User: The target is a DUF1828 domain-containing protein from Lapidilactobacillus dextrinicus: MQTITKQTTIRWVKQRLKHGNFKQITLLTFKKDRQIIINDDDGLFSLDEQGYQQVSYTDLDQQAVIKLLKKLLVVEFPRSHTIYVQVIEK

The starting binder is a nanobody: QVQLQESGGGLVQAGGSLRLSCAASGSSLSDKGRTWYRQAPGKQREWVATMWYDTTVVYASSVEGRFTLSRDNAKNTVYLQMNSLKPEDTAVYYCNLNRRKRIYWGQGTQVTVSS

Where do they meet?

Reply: The site spans the target's strand and loop residues from Gln53 to Leu60, and a helical face bearing Lys67, Leu68, Lys71 and Leu72. Numbering is sequential along each chain, not an antibody scheme. All structures and binding changes here are computed, not measured.

User: True or false: V58F changes binding very little.

Reply: False; predicted binding deteriorates. The binder's Val58, in CDR2, rests against target Lys67. With phenylalanine no reliable pose emerges, so crowding by the ring is only a guess.

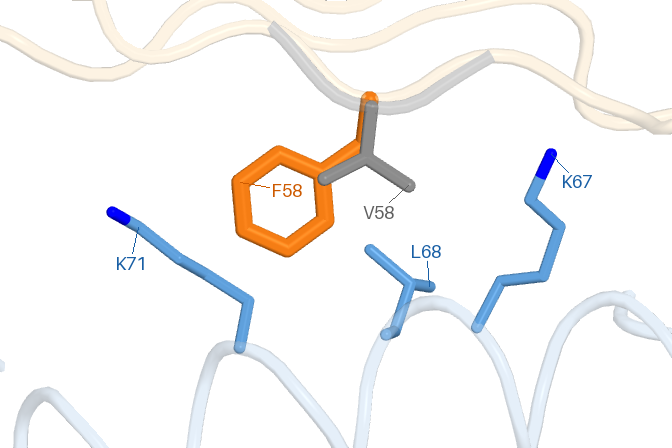
V58F overlaid on the earlier pose near target Lys67, Leu68 and Lys71, with the old side chain gray, the new orange and the target's residues blue. Here and below, any dashes link polar atoms that lie close in one sampled model; a bond that most other predictions lack is treated as absent in the text.

User: Describe the consequence of T56Y.

Reply: Decline, and a large one, in the prediction. Thr56 in CDR2 touches and hydrogen-bonds to target Lys71. Tyrosine may not fit these surroundings, but its placement is too uncertain to tell.

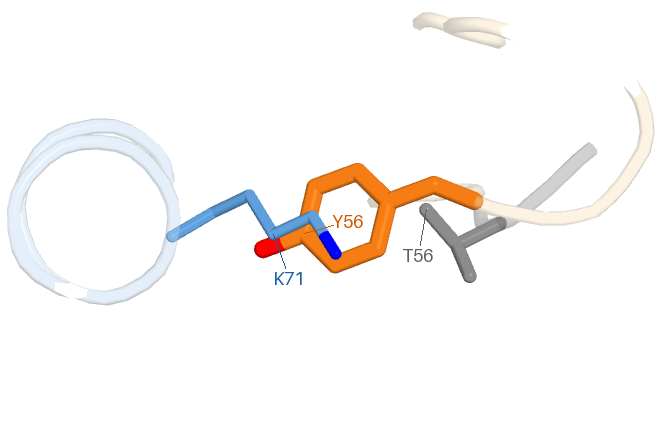
T56Y overlaid on the earlier pose beside target Lys71.

User: Does V58H with N98V make the binder stick better?

Reply: No, modelled binding is far worse. Asn98 in CDR3 hydrogen-bonds to the backbone of target Ser56, which a valine side chain cannot do, while histidine puts a polar ring where Val58 meets target Lys67. There is no dependable pose, and neither replacement can be singled out.

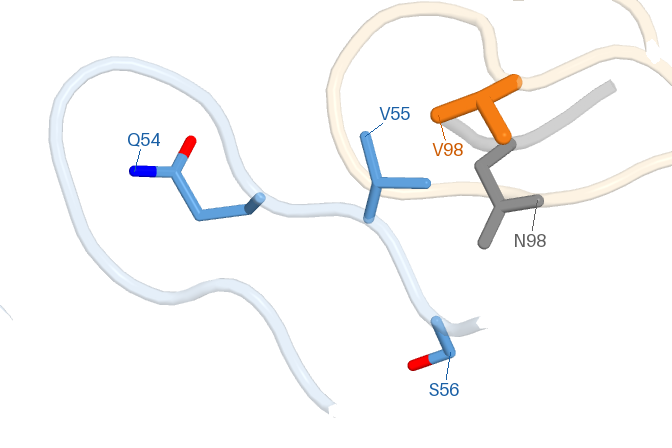
N98V overlaid on the earlier pose along target Gln54, Val55 and Ser56.

User: Is the variant with W52M and T56Y going to bind worse?

Reply: No, it is predicted to bind far better, and becomes the incumbent that further trials build on. In CDR2, Trp52 lies against target Gln53, Leu68, Lys71 and Leu72; Met52 meets Tyr57, Lys71 and Leu72. The binder's Tyr56 gives up threonine's hydrogen bond but covers target Lys71 and Val75. Binder Gln44 and Val58 also reach target Leu44 and Leu68, respectively.

Since T56Y alone fares badly, perhaps flexible methionine lets the tyrosine settle where bulky tryptophan does not. No trial isolates W52M in the starting design.

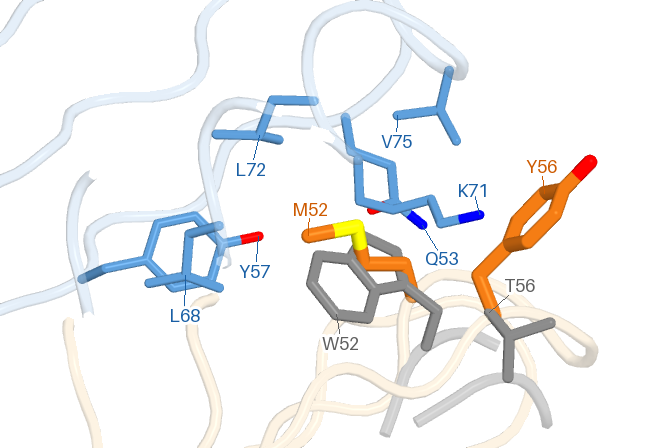
W52M and T56Y among target Gln53, Tyr57, Leu68, Lys71, Leu72 and Val75.

User: True or false: compared with the incumbent, N98Y changes binding very little.

Reply: True, as computed. Tyrosine loses the hydrogen bond to target Ser56 but lies along Gln54 as well as Val55 and Ser56, which may compensate. The incumbent keeps Asn98.

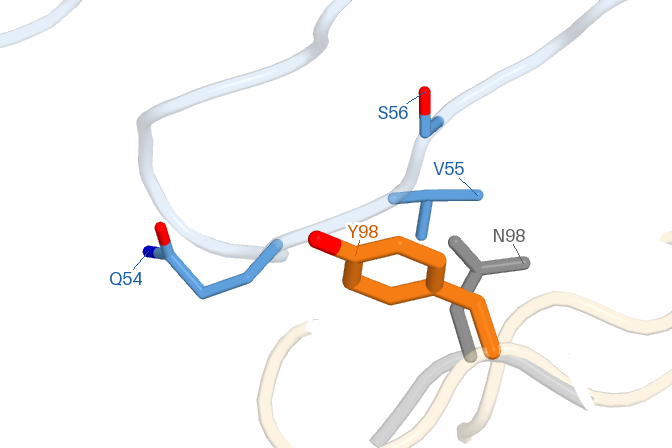
N98Y beside target Gln54, Val55 and Ser56.

User: A verdict on T50V with V58L?

Reply: Decline, predicted to be steep. In CDR2, Val50 touches target Tyr57 as threonine does, while Leu58 keeps target Leu68 and Lys71 but loses Lys67. New hydrogen bonds from binder Ser61 to target Lys67 and binder Arg100 to target Gln54 do not rescue the pair. Either the missing hydroxyl or the longer leucine could be responsible.

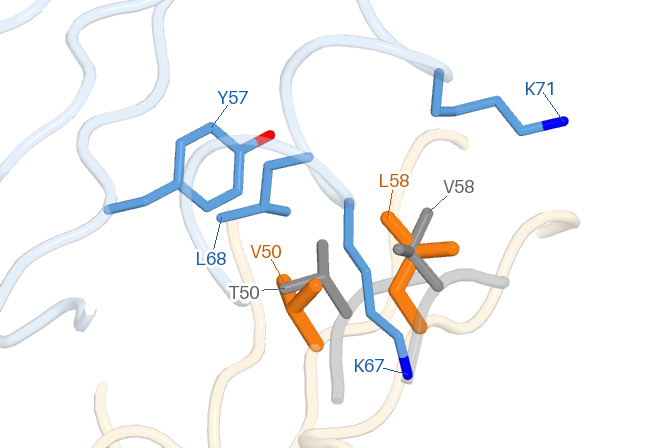
T50V and V58L with target Tyr57, Lys67, Leu68 and Lys71.

User: Does T50P improve the binder's grip?

Reply: No, expected binding is much worse. The binder adopts another pose, in which Pro50 leaves target Tyr57 and only grazes Gln35 and Ile37. Proline lacks a backbone NH and may distort the start of CDR2.

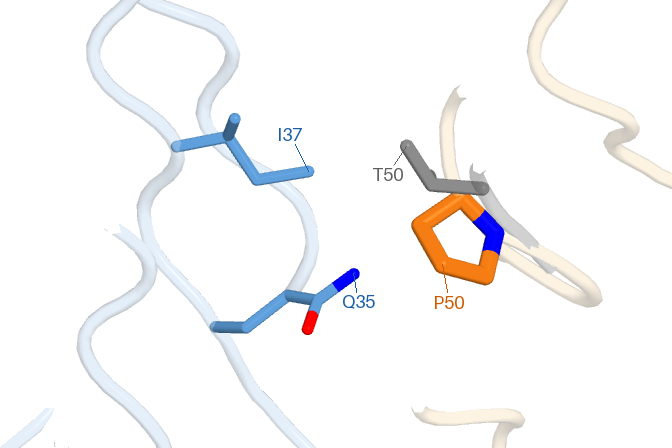
T50P near target Gln35 and Ile37, with the old binder overlaid on the new pose.

User: Will G33A with T50V bind worse?

Reply: Yes, far worse, by prediction. Gly33 in CDR1 skims target Gln53 and Val55; alanine skims Val55 and Tyr57. Binder Val50 still meets target Tyr57, but binder Gln44 loses target Leu44. Both pairs containing T50V fare badly, which casts suspicion on it without isolating it.

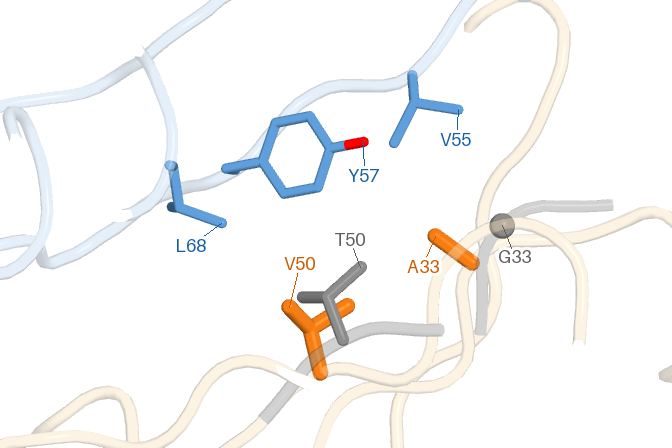
G33A and T50V near target Val55, Tyr57 and Leu68.

User: True or false: M52Y with Y53H makes little difference.

Reply: False; computed binding deteriorates sharply. The binder's Tyr52 hydrogen-bonds to target Tyr57 and touches Gln53 and Val55, but abandons Lys71 and Leu72. Next door in CDR2, His53 hardly reaches target Gln53, against which tyrosine rests. Losing the helix contacts may matter, though the two replacements cannot be separated.

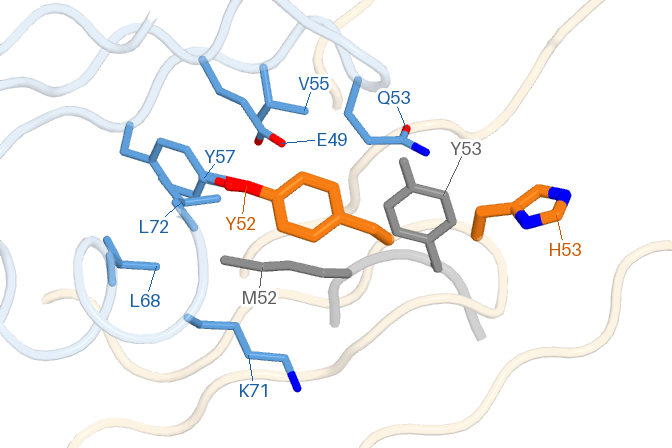
M52Y and Y53H amid target Gln53, Val55, Tyr57, Lys71 and Leu72.

User: Sum up G33M.

Reply: Decline, as modelled. Methionine reaches target Tyr57, but the pose shifts. The binder's framework Tyr37 loses packing and a hydrogen bond with target Thr58, and bonds to the backbone of Asp59. A side chain this long may push the binder out of place.

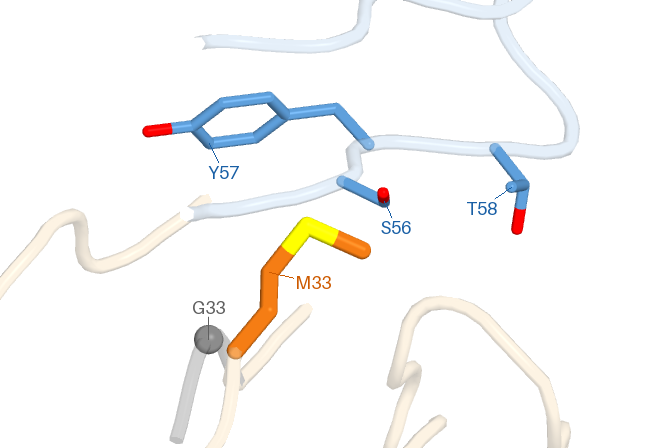
G33M near target Ser56, Tyr57 and Thr58, with the old binder overlaid on the new pose.

User: Does T35P make it stick better?

Reply: No, predicted binding weakens. Thr35 in CDR1 only brushes target Tyr57. Proline makes fuller contact, but binder Tyr37 loses a hydrogen bond to target Thr58, possibly because proline strains the nearby backbone.

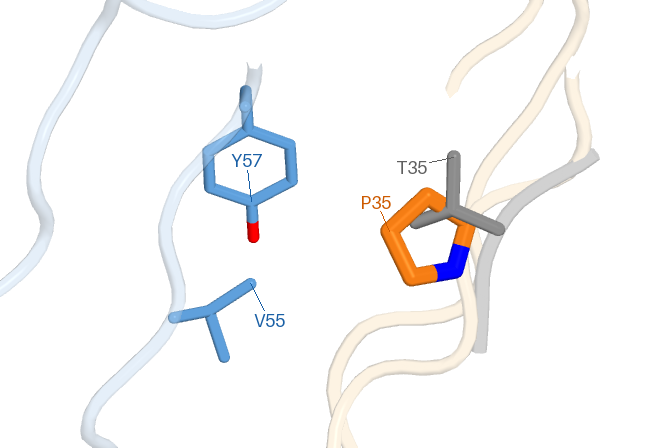
T35P beside target Val55 and Tyr57.

User: Is D31Q with V58S going to bind worse?

Reply: Yes, it is expected to. Asp31 in CDR1 grazes target Gln53, whereas glutamine finds no lasting partner. The pose changes, and binder Ser58 hydrogen-bonds to target Gln35 in place of valine's contacts with Lys67, Leu68 and Lys71. Serine may be too small and polar for that patch, though its effect is not isolated.

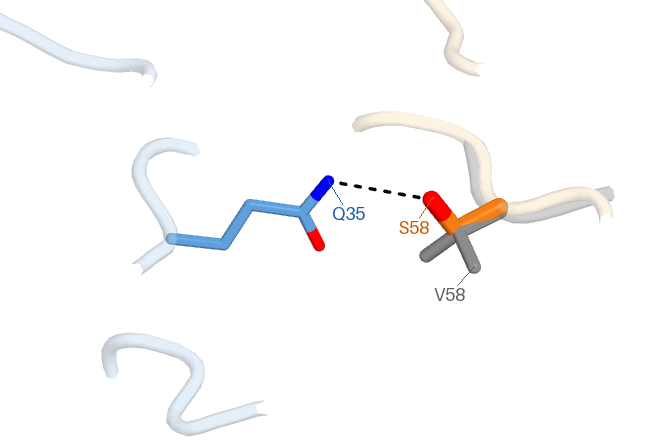
V58S near target Gln35, with the old binder overlaid on the new pose.

User: True or false: T50L leaves binding much as it is.

Reply: False; modelled binding falls a long way. Leucine keeps target Tyr57 and adds Leu68, but the pose shifts. The framework's Tyr37 loses a hydrogen bond to target Thr58, and binder Gln44 and Arg45 lose packing against target Leu44 and Asp59. The extra bulk seems to pry the framework away.

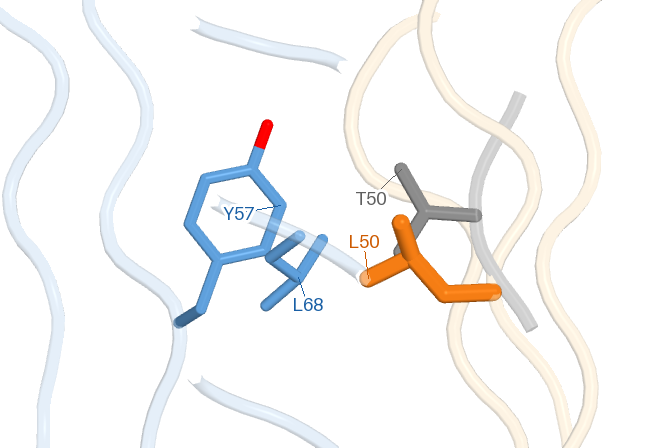
T50L against target Tyr57 and Leu68.

User: And G33T?

Reply: Improvement, according to the prediction, making this the incumbent. Where glycine scarcely reaches the target, threonine hydrogen-bonds to its Gln53 and nestles against its Val55. A short side chain with both a hydroxyl and a methyl appears to suit these polar and nonpolar neighbors.

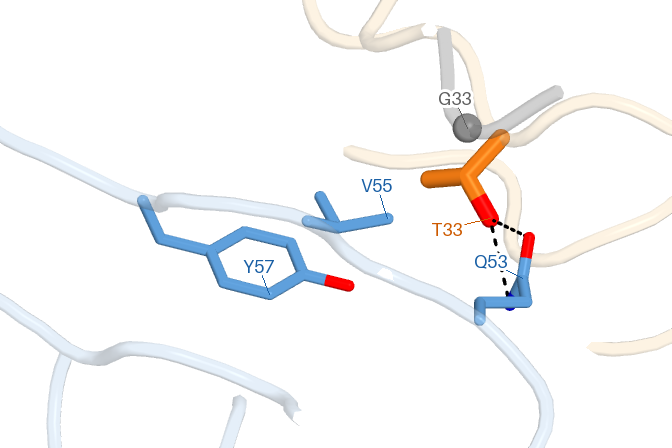
G33T with target Gln53, Val55 and Tyr57.

User: Does M52L tighten binding?

Reply: No, computed binding is far weaker. Leucine keeps target Lys71 but trades Leu72 for Tyr57. Despite gains elsewhere, binder Thr33 and Gln44 lose their hydrogen bonds to target Gln53 and Asp59. Branched leucine may be unable to follow methionine's slender path to the helix.

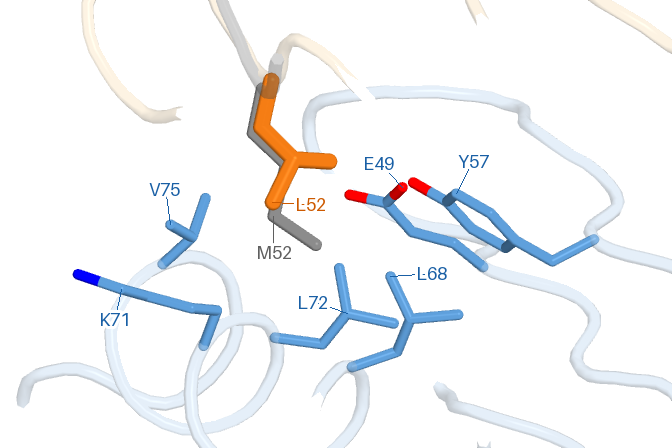
M52L among target Tyr57, Leu68, Lys71 and Leu72.

User: Will T33S bind worse?

Reply: Yes, that is the prediction. Serine retains both the hydrogen bond to target Gln53 and the contact with Val55, so the contacts do not explain the loss. Threonine's methyl may fill the space better.

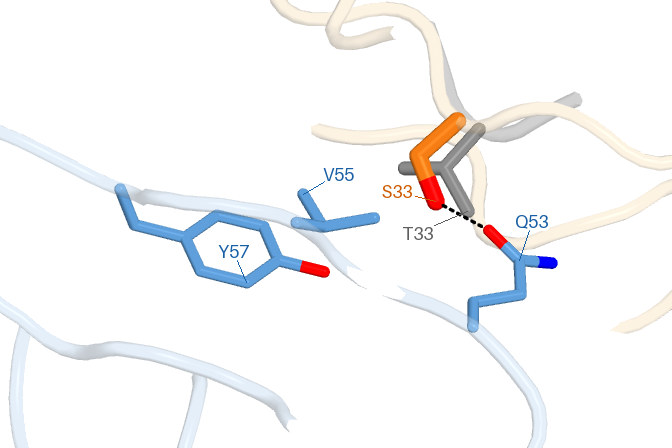
T33S beside target Gln53, Val55 and Tyr57.

User: Which design comes out best?

Reply: The incumbent carrying G33T, W52M and T56Y, which has a confidently modelled interface and is predicted to bind far better than the start: QVQLQESGGGLVQAGGSLRLSCAASGSSLSDKTRTWYRQAPGKQREWVATMMYDTYVVYASSVEGRFTLSRDNAKNTVYLQMNSLKPEDTAVYYCNLNRRKRIYWGQGTQVTVSS

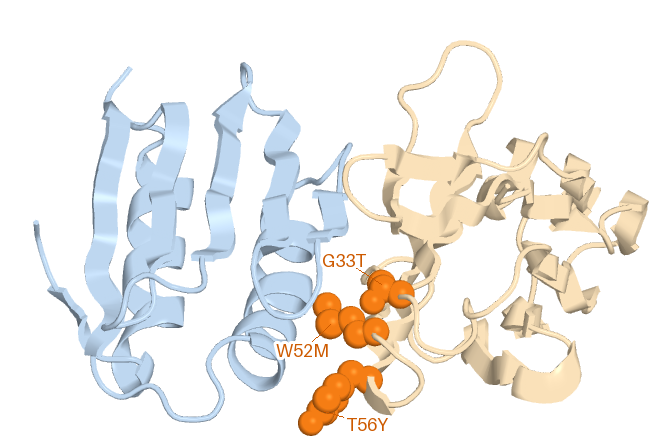
The final complex, with the target pale blue, the binder pale orange and the G33T, W52M and T56Y side chains as orange spheres.

User: What does this target want from a binder?

Reply: Along the target's helix, the predictions favor nonpolar contact from flexible Met52 paired with aromatic Tyr56, alongside compact Val58. Facing target Gln53, Val55 and Tyr57, they favor small, hydroxyl-bearing threonines at binder positions 33 and 50. Position 98 accepts asparagine or tyrosine.

The binder's framework also carries the modelled interface, though no trial replaces it: Tyr37 hydrogen-bonds to target Thr58, Trp47 covers target Leu60, Ala64 and Leu68, and Arg45 and Glu64 form salt bridges with target Asp59 and Lys67.

In the binder, the predictions disfavor proline at 35 or 50, methionine at 33, leucine at 50 or 52, phenylalanine at 58, and Tyr56 while Trp52 remains. They favor added contacts that leave the framework's existing ones intact.